Scientist: The target is a cupin domain-containing protein from Alphaproteobacteria, and the sequence here may be just one domain of it. Cupins are known for a compact barrel built from β-strands. The binder is an antibody Fv, a heavy-chain variable domain paired with a light-chain one.

Target: MKKISVPDRLSGIDPTGPDILGQFAVSGSAMVGLVHIPAGSTDHFWERHGDGDEILYVLEGRACFTALSEDGSPTVKDAAPGDLLILARNEAHQAHIQKDLRLIFITPQEGNEAWTDDPSVTPRH

Starting design, heavy chain then light chain: VH: EVQLQQSGAELVRPGASVKLSCKASGYNFLLSSMHWVKQTPVHGLEWIGAIFIVIDETVYNQKFKGKATLTADISSTTAYMELRSLTSEDSAVYFCISYTVDQNGSYWGQGTTLTVSS VL: DIVMTQSPSSLAVSAGEKVTLSCKSSQSLFSSYYGANILAWYQQKPGLSPTLLIYWASNRESGVPDRFTGSGSGTDFTLTITSVQAEDLAVYYCKQAYTYTTFGGGTKLEIK

A model of the two together, with the target as the first chain:
């Protein structure tokens, strides 16, 4: 999981060319959308995207994201307005929302999995 | 195998504090959350709050702010709840509940009975 | 904070009767993100820890008998037991997990 402060990158940006924030790979199509996530509503949910990377751009709120490497080791990043997150293909991740989060997402159209650590909050497929 | 072992029954006087423990084993404690619930005949189950271990964050039911303090010790895989300024209204059975990604479910401790009596 | 209100507080019925338990929330439990009402029902038999019966308002947990039916949406939810058995003696709790967690006060079911 990679986090980039867009305001920080803009403050030092060279006007003679683009600043490439990262590379993004998807098998097939991706969705671009908006979402509002209430505080405390995702504390039990895990997601993974099998068909590609996911980009999140935080517009409002505050969250803490946990992502798992292939060996299960966690990486934790705080996210605030102006932060861009890149979640790699198959990287399992969870969001803990402290203040209602509003974000732009770019997510693979297919190959997405979600599960919970609390069966009372989602069905299992 | 997931196990939550809660500390034993407590008999305490009004005005004292008590620290209840919940020892976890059999799963990845770091990637879990620990919740605490109060049970009385009058009010049933009441959610007290939660501690999210890896991010080191606590969330409280407003009713229990100032009453309860949740902590965890990662090295001993133990969660704690301290209850302060005890009154007879704090007499209850208290459960810890863990949620963990590895086990896809919620696991309840056996309960700790707290009796506050003069 | 979301307030959960259950009714009745207790009832007693004969085996084979139908019972209906009510749970109301102070605000909607519908998550547009998950496309579901984040409401669960738990059963607590005497001397035991609570166990999950129903999730997402209407989905039975594995091993739960067909006589248990959850229904409702938004702020109003119902647990129905269509033919009460002696083993259904328990306190029944609803729980919201739309934002954080809140339990209802419970409904005690007794079998005559």
């Amino acid at each position: 999981m990679k986090k980039i402060s867009v305001p920080d990158r803009l403050s030092g940006i060279d006007p003679t060319g683009p600043d490439i924030l990262g590379q993004f790979a998807v098998s097939g199509s991706a969705m671009v959308g908006l979402v509002h996530i209430p505080a405390g509503s995702t504390d039990h949910f895990w997601e993974r995207h099998g068909d590609g990377d996911e980009i999140l751009y935080v517009l409002e709120g505050r969250a803490c994201f946990t992502a798992l490497s292939e060996d299960g080791s966690p990486t934790v990043k705080d996210a605030a307005p102006g932060d861009l997150l890149i979640l790699a293909r198959n990287e399992a991740h969870q969001a803990h929302i402290q203040k209602d989060l509003r974000l732009i997402f770019i997510t693979p159209q297919e190959g997405n999995e979600a599960w919970t650590d609390d069966p009372s909050v989602t069905p299992r497929h | 195998e997931v196990q939550l072992q809660q500390s034993g029954a407590e008999l305490v006087r009004p005005g004292a504090s008590v620290k209840l423990s919940c020892k976890a084993s059999g799963y990845n404690f770091l990637l879990s959350s620990m919740h605490w619930v109060k049970q009385t005949p009058v009010h049933g189950l009441e959610w007290i709050g939660a501690i999210f271990i890896v991010i080191d964050e606590t969330v409280y039911n407003q009713k229990f702010k100032g009453k309860a303090t949740l902590t965890a010790d990662i090295s001993s895989t133990t969660a704690y709840m301290e209850l302060r300024s005890l009154t007879s209204e704090d007499s209850a059975v208290y459960f810890c509940i863990s949620y963990t990604v590895d086990q896809n479910g919620s696991y309840w401790g056996q309960g700790t009975t707290l009796t506050v009596s003069s | 904070d979301i307030v959960m209100t259950q009714s009745p507080s207790s009832l007693a019925v004969s085996a084979g009767e139908k019972v209906t338990l009510s749970c109301k929330s102070s605000q909607s439990l519908f998550s547009s993100y998950y496309g579901a009402n984040i409401l669960a029902w738990y059963q607590q038999k005497p001397g035991l820890s609570p166990t999950l019966l129903i999730y997402w308002a209407s989905n039975r947990e594995s091993g739960v008998p067909d006589r248990f039916t959850g229904s409702g949406s938004g702020t109003d939810f119902t647990l129905t037991i269509t033919s009460v058995q002696a083993e259904d003696l328990a306190v029944y709790y609803c729980k919201q997990a739309y934002t954080y967690t809140t339990f209802g006060g419970g409904t005690k079911l007794e079998i005559k």

What does the site look like?

Colleague: Numbering simply runs along each chain. On the target, strands supply a largely greasy patch, with F45, W46, C64, L68, P74, V76, H96 and W115. Loops frame it: P38 to S41 on one side, D43 and H44 nearby, and the stretch from D117 to R124. Acids such as D43, D117 and D118 sit close to aromatic and proline surface, so the site mixes oily and charged ground. No design discussed here has been made or tested; the structures and the effects on binding are all computed.

Scientist: The starting design is the first incumbent. Take heavy-chain Y99K, in CDR-H3, with light-chain E61L, in CDR-L2.

Colleague: The predicted effect is negative, and plainly so; the incumbent stays. Y99 packs on the target's H44, D117 and D118, while E61 forms a salt bridge with R124. The model doesn't place the edited side chains reliably, so their new contacts are unknown. One likely reason is that leucine, having no charge, can't keep the bridge to R124, but the two edits aren't separated.

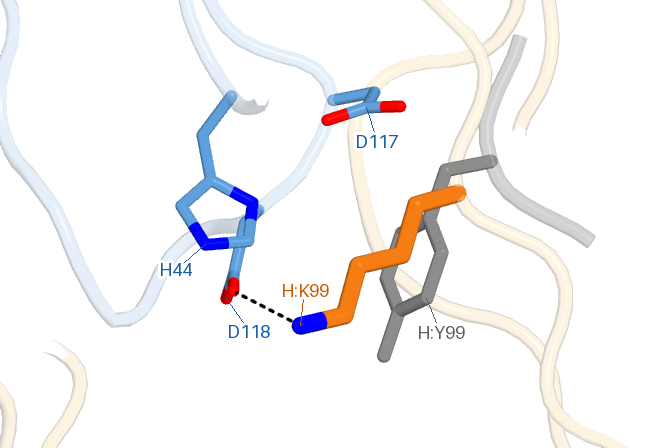
Heavy-chain Y99K near target residues H44, D117 and D118, with the old side chain gray, the new one orange and the target blue. The close-ups each come from a single predicted structure, whose polar contacts are dashed; the text follows the consensus of the predictions, so the two can differ.

Scientist: Now three edits on that incumbent: heavy-chain I55L in CDR-H2, heavy-chain Y99K again, and light-chain Y98F in CDR-L3.

Colleague: Strongly negative, by prediction, so nothing is carried forward. I55 packs on C64, V76 and H96, Y99 holds its place by H44 and the two aspartates, and Y98 rests on P38. None of the replacements has a trustworthy modelled position. Y99K again keeps losing company, perhaps because lysine gives up the aromatic ring, though the other two edits could share the blame.

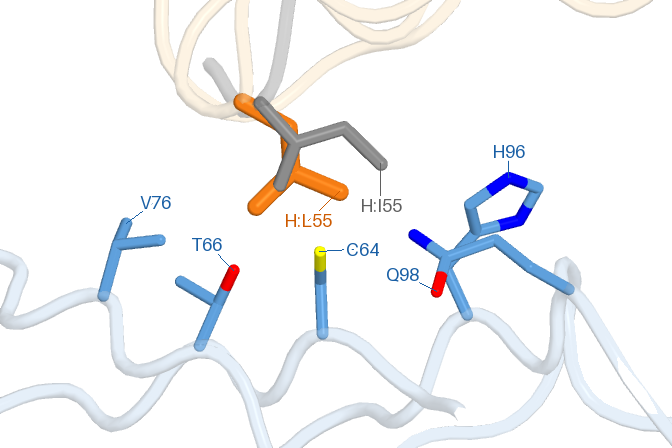
Heavy-chain I55L near target residues C64, T66, V76, H96 and Q98.

Scientist: What about N104R and S106A, both in heavy-chain CDR-H3?

Colleague: The predicted effect is positive, and both edits join the incumbent. The contacts don't really show why. N104 packs on the target's R124; R104 gives that up and only grazes T122. Position 106 touches D117 and P119 lightly with either residue, and light-chain Y34 loses its packing on T42. Neither edit can be credited alone.

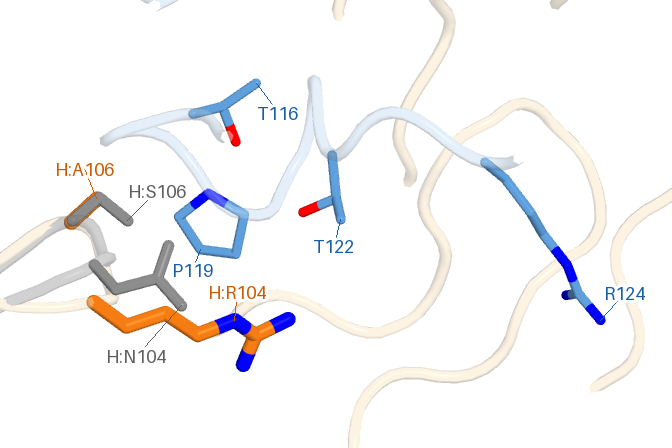
Heavy-chain N104R and S106A near target residues T116, P119, T122 and R124.

Scientist: On the new incumbent, light-chain I38L in CDR-L1 and light-chain Y100M in CDR-L3.

Colleague: That combination is predicted to be strongly negative, and it is dropped. I38 packs on V121. Y100 packs on A39 and G40, and its backbone hydrogen-bonds with the backbone of G40. The new poses are too uncertain to read. Methionine has neither tyrosine's ring nor its hydroxyl, which may matter here, but I38L is a second suspect.

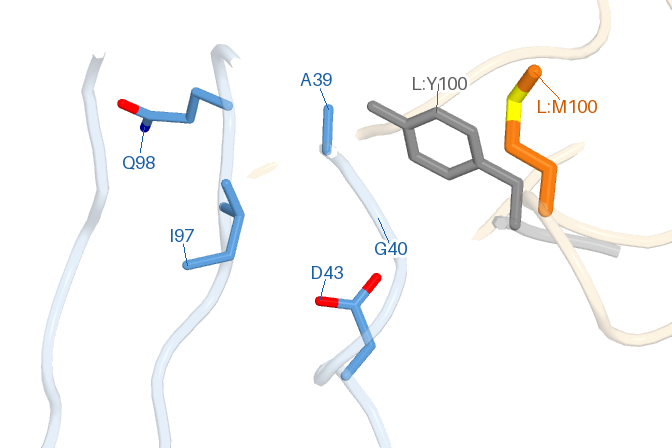
Light-chain Y100M near target residues A39, G40, D43, I97 and Q98.

Scientist: Next, heavy-chain V54Q in CDR-H2, heavy-chain Y99V in CDR-H3 and light-chain Y100F in CDR-L3.

Colleague: Again the predicted effect is strongly negative, and the incumbent holds. V54 packs on P74 and V76, an oily spot where polar glutamine looks like a poor match. Y99 and Y100 have the contacts already described. With no dependable placement for any of the three new residues, the loss can't be divided among them.

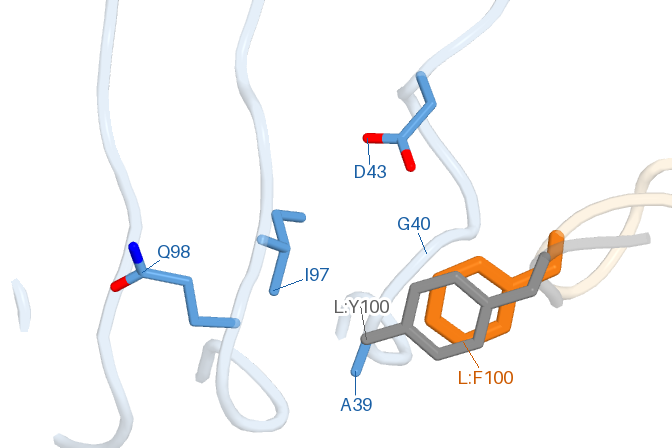
Light-chain Y100F near target residues A39, G40, D43, I97 and Q98.

Scientist: Then two light-chain edits: E61Y in CDR-L2 and A97S in CDR-L3.

Colleague: Positive, by prediction, and both are kept. In this incumbent E61 no longer shows its salt bridge and merely brushes P119; Y61 packs on P119 properly. An aromatic ring against a proline is a favorable pairing, so that is the likelier source of the gain. Position 97 touches V121 lightly before and after.

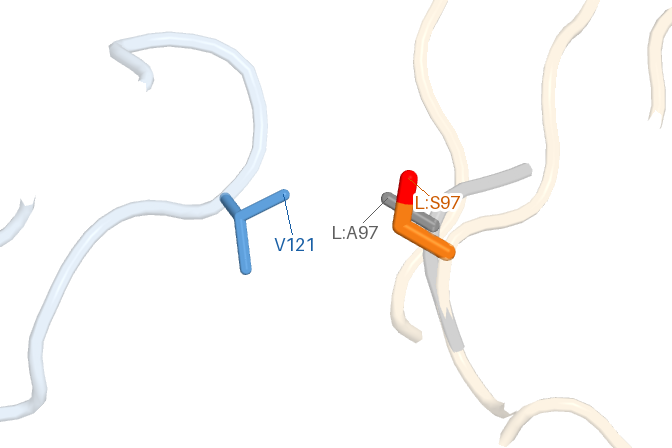
Light-chain A97S near target residue V121.

Scientist: With Y61 and S97 in the incumbent, consider heavy-chain L31W in CDR-H1, heavy-chain A106R in CDR-H3 and light-chain I38F in CDR-L1.

Colleague: The predicted effect is strongly negative, so all three go. L31 packs on L68 and P74, A106 skims D117, D118 and P119, and I38 packs on V121. Every replacement is much bulkier, and crowding is a reasonable guess. It remains a guess, since the model settles on no clear position for any of them.

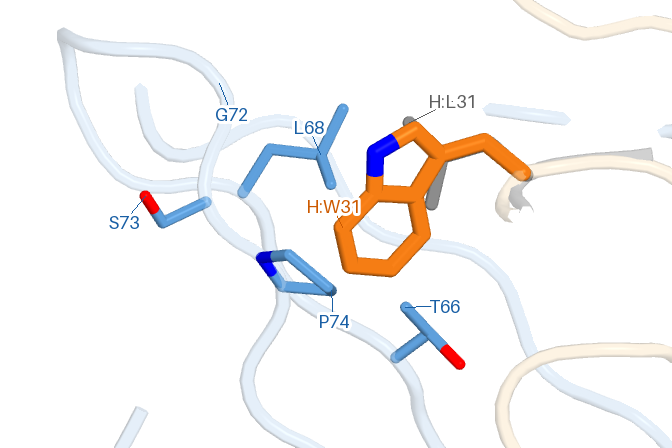
Heavy-chain L31W, laid onto the earlier design's pose, near target residues T66, L68, G72, S73 and P74.

Scientist: Heavy-chain Y99L with light-chain Y100F?

Colleague: Strongly negative in the predictions, and the incumbent is unchanged. This time the new contacts can be read. L99 still packs on H44 and D117 but loses D118. F100 keeps the backbone hydrogen bond with G40 and packs on G40, but no longer on A39. Both edits remove a tyrosine hydroxyl, and losing that polarity may hurt. Heavy-chain E57 also moves out of its unfavorable closeness to D78, which evidently doesn't rescue the design.

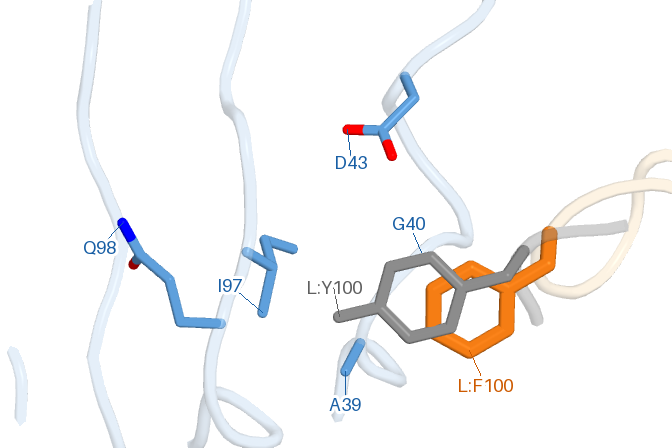
Light-chain Y100F near target residues A39, G40, D43, I97 and Q98.

Scientist: Heavy-chain G105A in CDR-H3 and light-chain S32F in CDR-L1.

Colleague: The predicted effect is close to neutral, and the incumbent stays as it is. Residue 105 hydrogen-bonds through its backbone to the backbone of D117, and alanine preserves that. Position 32 has no steady contact with the target as serine or as phenylalanine. Little changes at the interface, which fits the result.

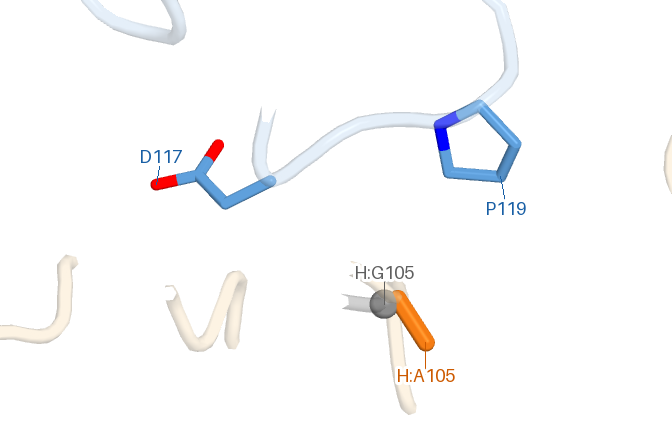
Heavy-chain G105A near target residues D117 and P119.

Scientist: And heavy-chain F52N in CDR-H2 with heavy-chain T100I in CDR-H3?

Colleague: Plainly negative, by prediction; neither is kept. F52 packs on D43 and H96. N52 gains a hydrogen bond to H96 and still packs there, but lets go of D43. The new hydrogen bond probably doesn't repay the lost aromatic surface. Position 100 only grazes D117 either way.

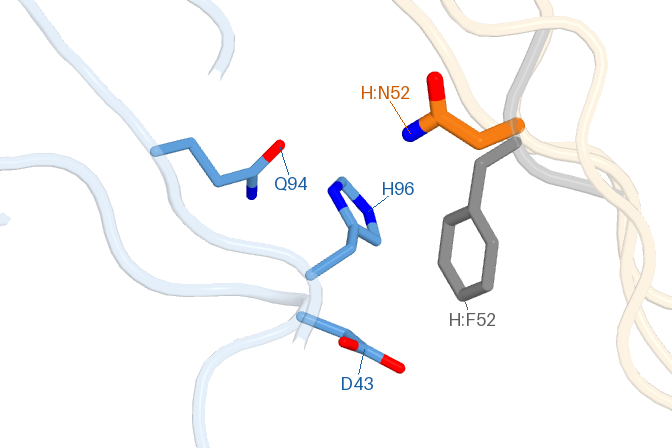
Heavy-chain F52N near target residues D43, Q94 and H96.

Scientist: Same position, different residue: heavy-chain F52L, along with light-chain T99L in CDR-L3.

Colleague: The predicted effect is strongly negative, and the incumbent survives. L52 packs on D43 and H96 just as F52 does, so those contacts alone don't explain the drop. L99 gains packing on G40 and S41, yet neighboring Y100 loses A39 and heavy-chain G105 loses its backbone bond with D117. Heavy-chain R104 also ends up near the target's R48, where like charges should repel.

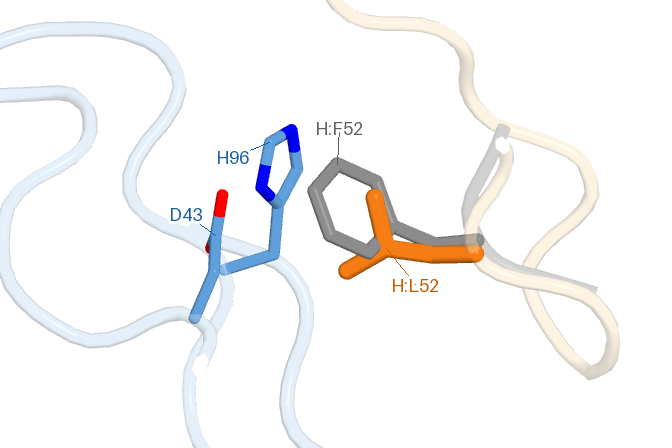
Heavy-chain F52L near target residues D43 and H96.

Scientist: Three more: heavy-chain G105N in CDR-H3, light-chain Y33T in CDR-L1 and light-chain Y55V in the framework.

Colleague: Strongly positive, by prediction, and all three enter the incumbent. The contacts hardly account for the size of it. N105 keeps the backbone bond with D117. T33 gives up Y33's packing on V35 and hydrogen bond to E47. V55 keeps S120 and T122 and adds P123, a sensible match of greasy surfaces, while light-chain W56 loses a hydrogen bond to the backbone of T122. No single edit can take the credit.

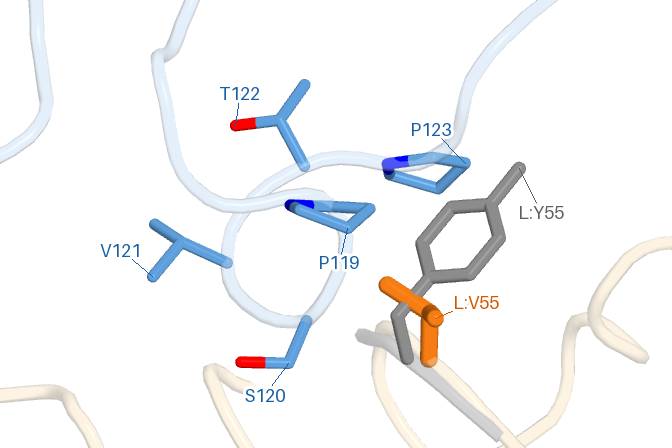
Light-chain Y55V near target residues P119, S120, V121, T122 and P123.

Scientist: On that incumbent, three heavy-chain edits: L30F and S33T in CDR-H1, and V101Y in CDR-H3.

Colleague: Roughly neutral in the predictions, so they are not adopted. F30 packs on P74, which L30 only grazes, and Y101 adds L68 and W115 to V101's contact with W46. Against that, L31 loses P74, N105 loses its backbone bond with D117, and light-chain Y42 loses a hydrogen bond to S120. Gains and losses may simply offset.

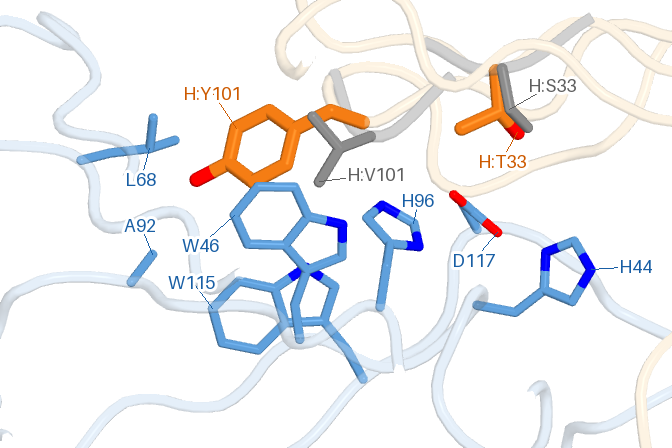
Heavy-chain V101Y and S33T near target residues H44, W46, L68, A92, H96, W115 and D117.

Scientist: Heavy-chain T100A and N105A in CDR-H3, with light-chain Y100G in CDR-L3?

Colleague: The predicted effect is strongly negative, and the incumbent remains. A100 grazes D117 as T100 does, and A105 retains the backbone bond there. The clear change is G100, which barely meets G40 and loses both the packing on A39 and the backbone bond. Glycine has no side chain to fill that space, a plausible main cause, though the edits come together.

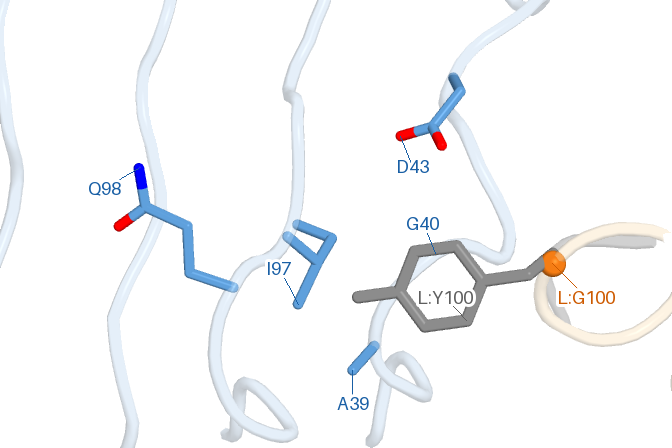
Light-chain Y100G near target residues A39, G40, D43, I97 and Q98.

Scientist: Heavy-chain N105G and light-chain Y61E put the starting residues back at two positions. What happens?

Colleague: Strongly negative, by prediction, so N105 and Y61 stay. G105 only skims D117 and P119, without the backbone bond. E61 brushes P119 where Y61 packs on it, and V55 drops P123. Losing the ring on P119 probably contributes, but the pair can't be split.

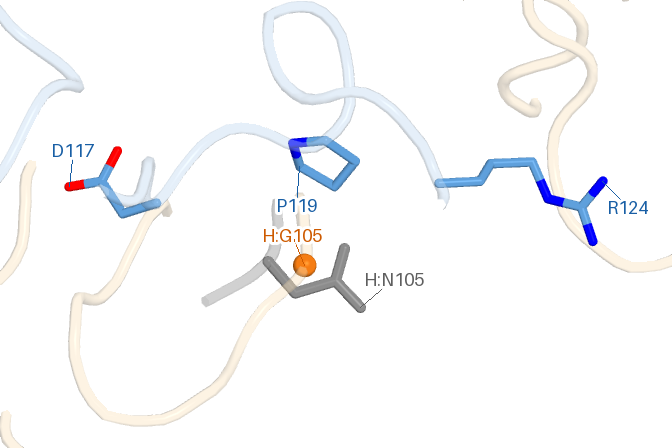
Heavy-chain N105G near target residues D117, P119 and R124.

Scientist: Heavy-chain Y99P in CDR-H3, light-chain Y34T in CDR-L1 and light-chain Y98S in CDR-L3.

Colleague: Plainly negative in the predictions, and the incumbent keeps all three tyrosines. P99 holds H44 and D117 but not D118. T34 loses Y34's packing on F45, and S98 trades P38 for a light touch on G40 and S41. N105 does gain packing on P119, and T100 a backbone bond with D117. Those gains seem not to replace three lost aromatic rings.

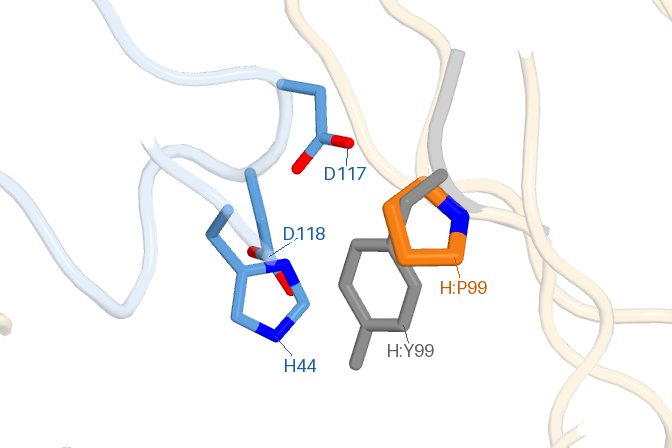
Heavy-chain Y99P near target residues H44, D117 and D118.

Scientist: Heavy-chain L30R in CDR-H1, heavy-chain V101T in CDR-H3 and light-chain Y61Q in CDR-L2.

Colleague: The predicted effect is strongly negative, and none is taken up. L30 grazes P74, V101 packs on W46 and Y61 packs on P119. The replacements can't be located with confidence, but all three are more polar, which suits those oily neighbors poorly.

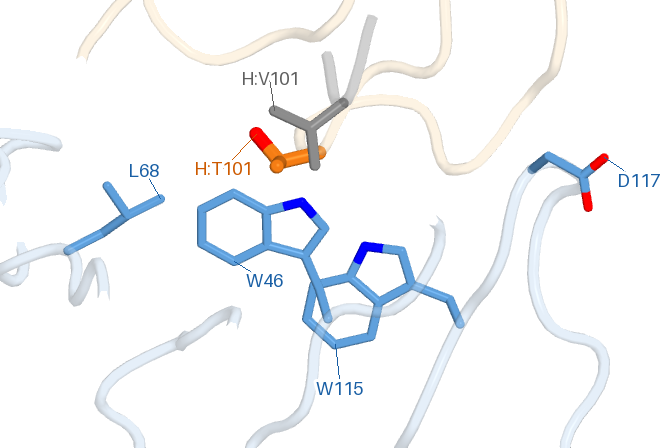
Heavy-chain V101T near target residues W46, L68, W115 and D117.

Scientist: So which design comes out on top?

Colleague: The one carrying heavy-chain N104R, G105N and S106A with light-chain Y33T, Y55V, E61Y and A97S. Its predicted effect relative to the start is strongly positive.

Final design, heavy chain then light chain: VH: EVQLQQSGAELVRPGASVKLSCKASGYNFLLSSMHWVKQTPVHGLEWIGAIFIVIDETVYNQKFKGKATLTADISSTTAYMELRSLTSEDSAVYFCISYTVDQRNAYWGQGTTLTVSS VL: DIVMTQSPSSLAVSAGEKVTLSCKSSQSLFSSTYGANILAWYQQKPGLSPTLLIVWASNRYSGVPDRFTGSGSGTDFTLTITSVQAEDLAVYYCKQSYTYTTFGGGTKLEIK

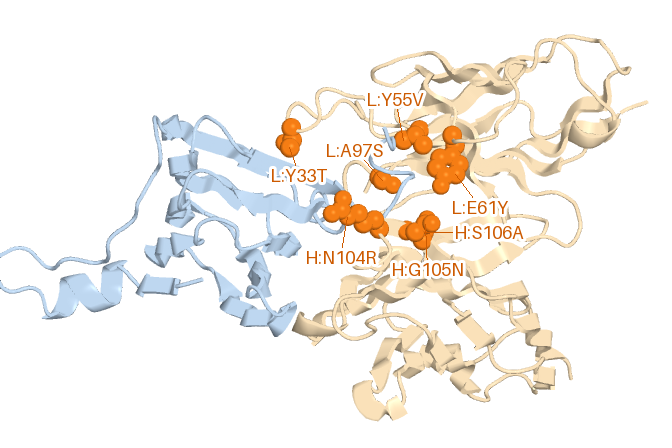
The whole final complex, with the target pale blue, the binder pale orange and the side chains that differ from the start as orange spheres.

Scientist: What does this target want from a binder, then?

Colleague: The predictions favor greasy side chains from the heavy chain over the central patch: L31 on L68 and P74, V54 on P74, I55 on C64, V76 and H96, and V101 on W46. Heavy-chain F52 is best left aromatic beside D43 and H96, since asparagine and leucine both sit in losing designs. Y99 deserves the most caution: lysine, valine, leucine and proline all appear there in designs predicted to be worse, always alongside other edits.

From the light chain, Y100 should stay at the A39 and G40 loop, where methionine, phenylalanine and glycine all keep losing company. Y98 on P38 and I38 on V121 also look worth keeping. At position 61, an aromatic residue suits P119; leucine, glutamine and a return to glutamate all coincide with losses. V55 and W56 cover the stretch from S120 to P123, and K95 pairs its positive charge with D118.

At heavy-chain position 105, the backbone bond with D117 seems useful, but asparagine's own benefit isn't isolated. What to avoid is polar residues over the oily patch, oversized ones where the fit is already close, and like charges face to face. Heavy-chain E57 still sits near D78 in the final design, an apparent flaw, though designs that relieve it do no better. Because almost every edit travels with others, these are leanings to test one change at a time.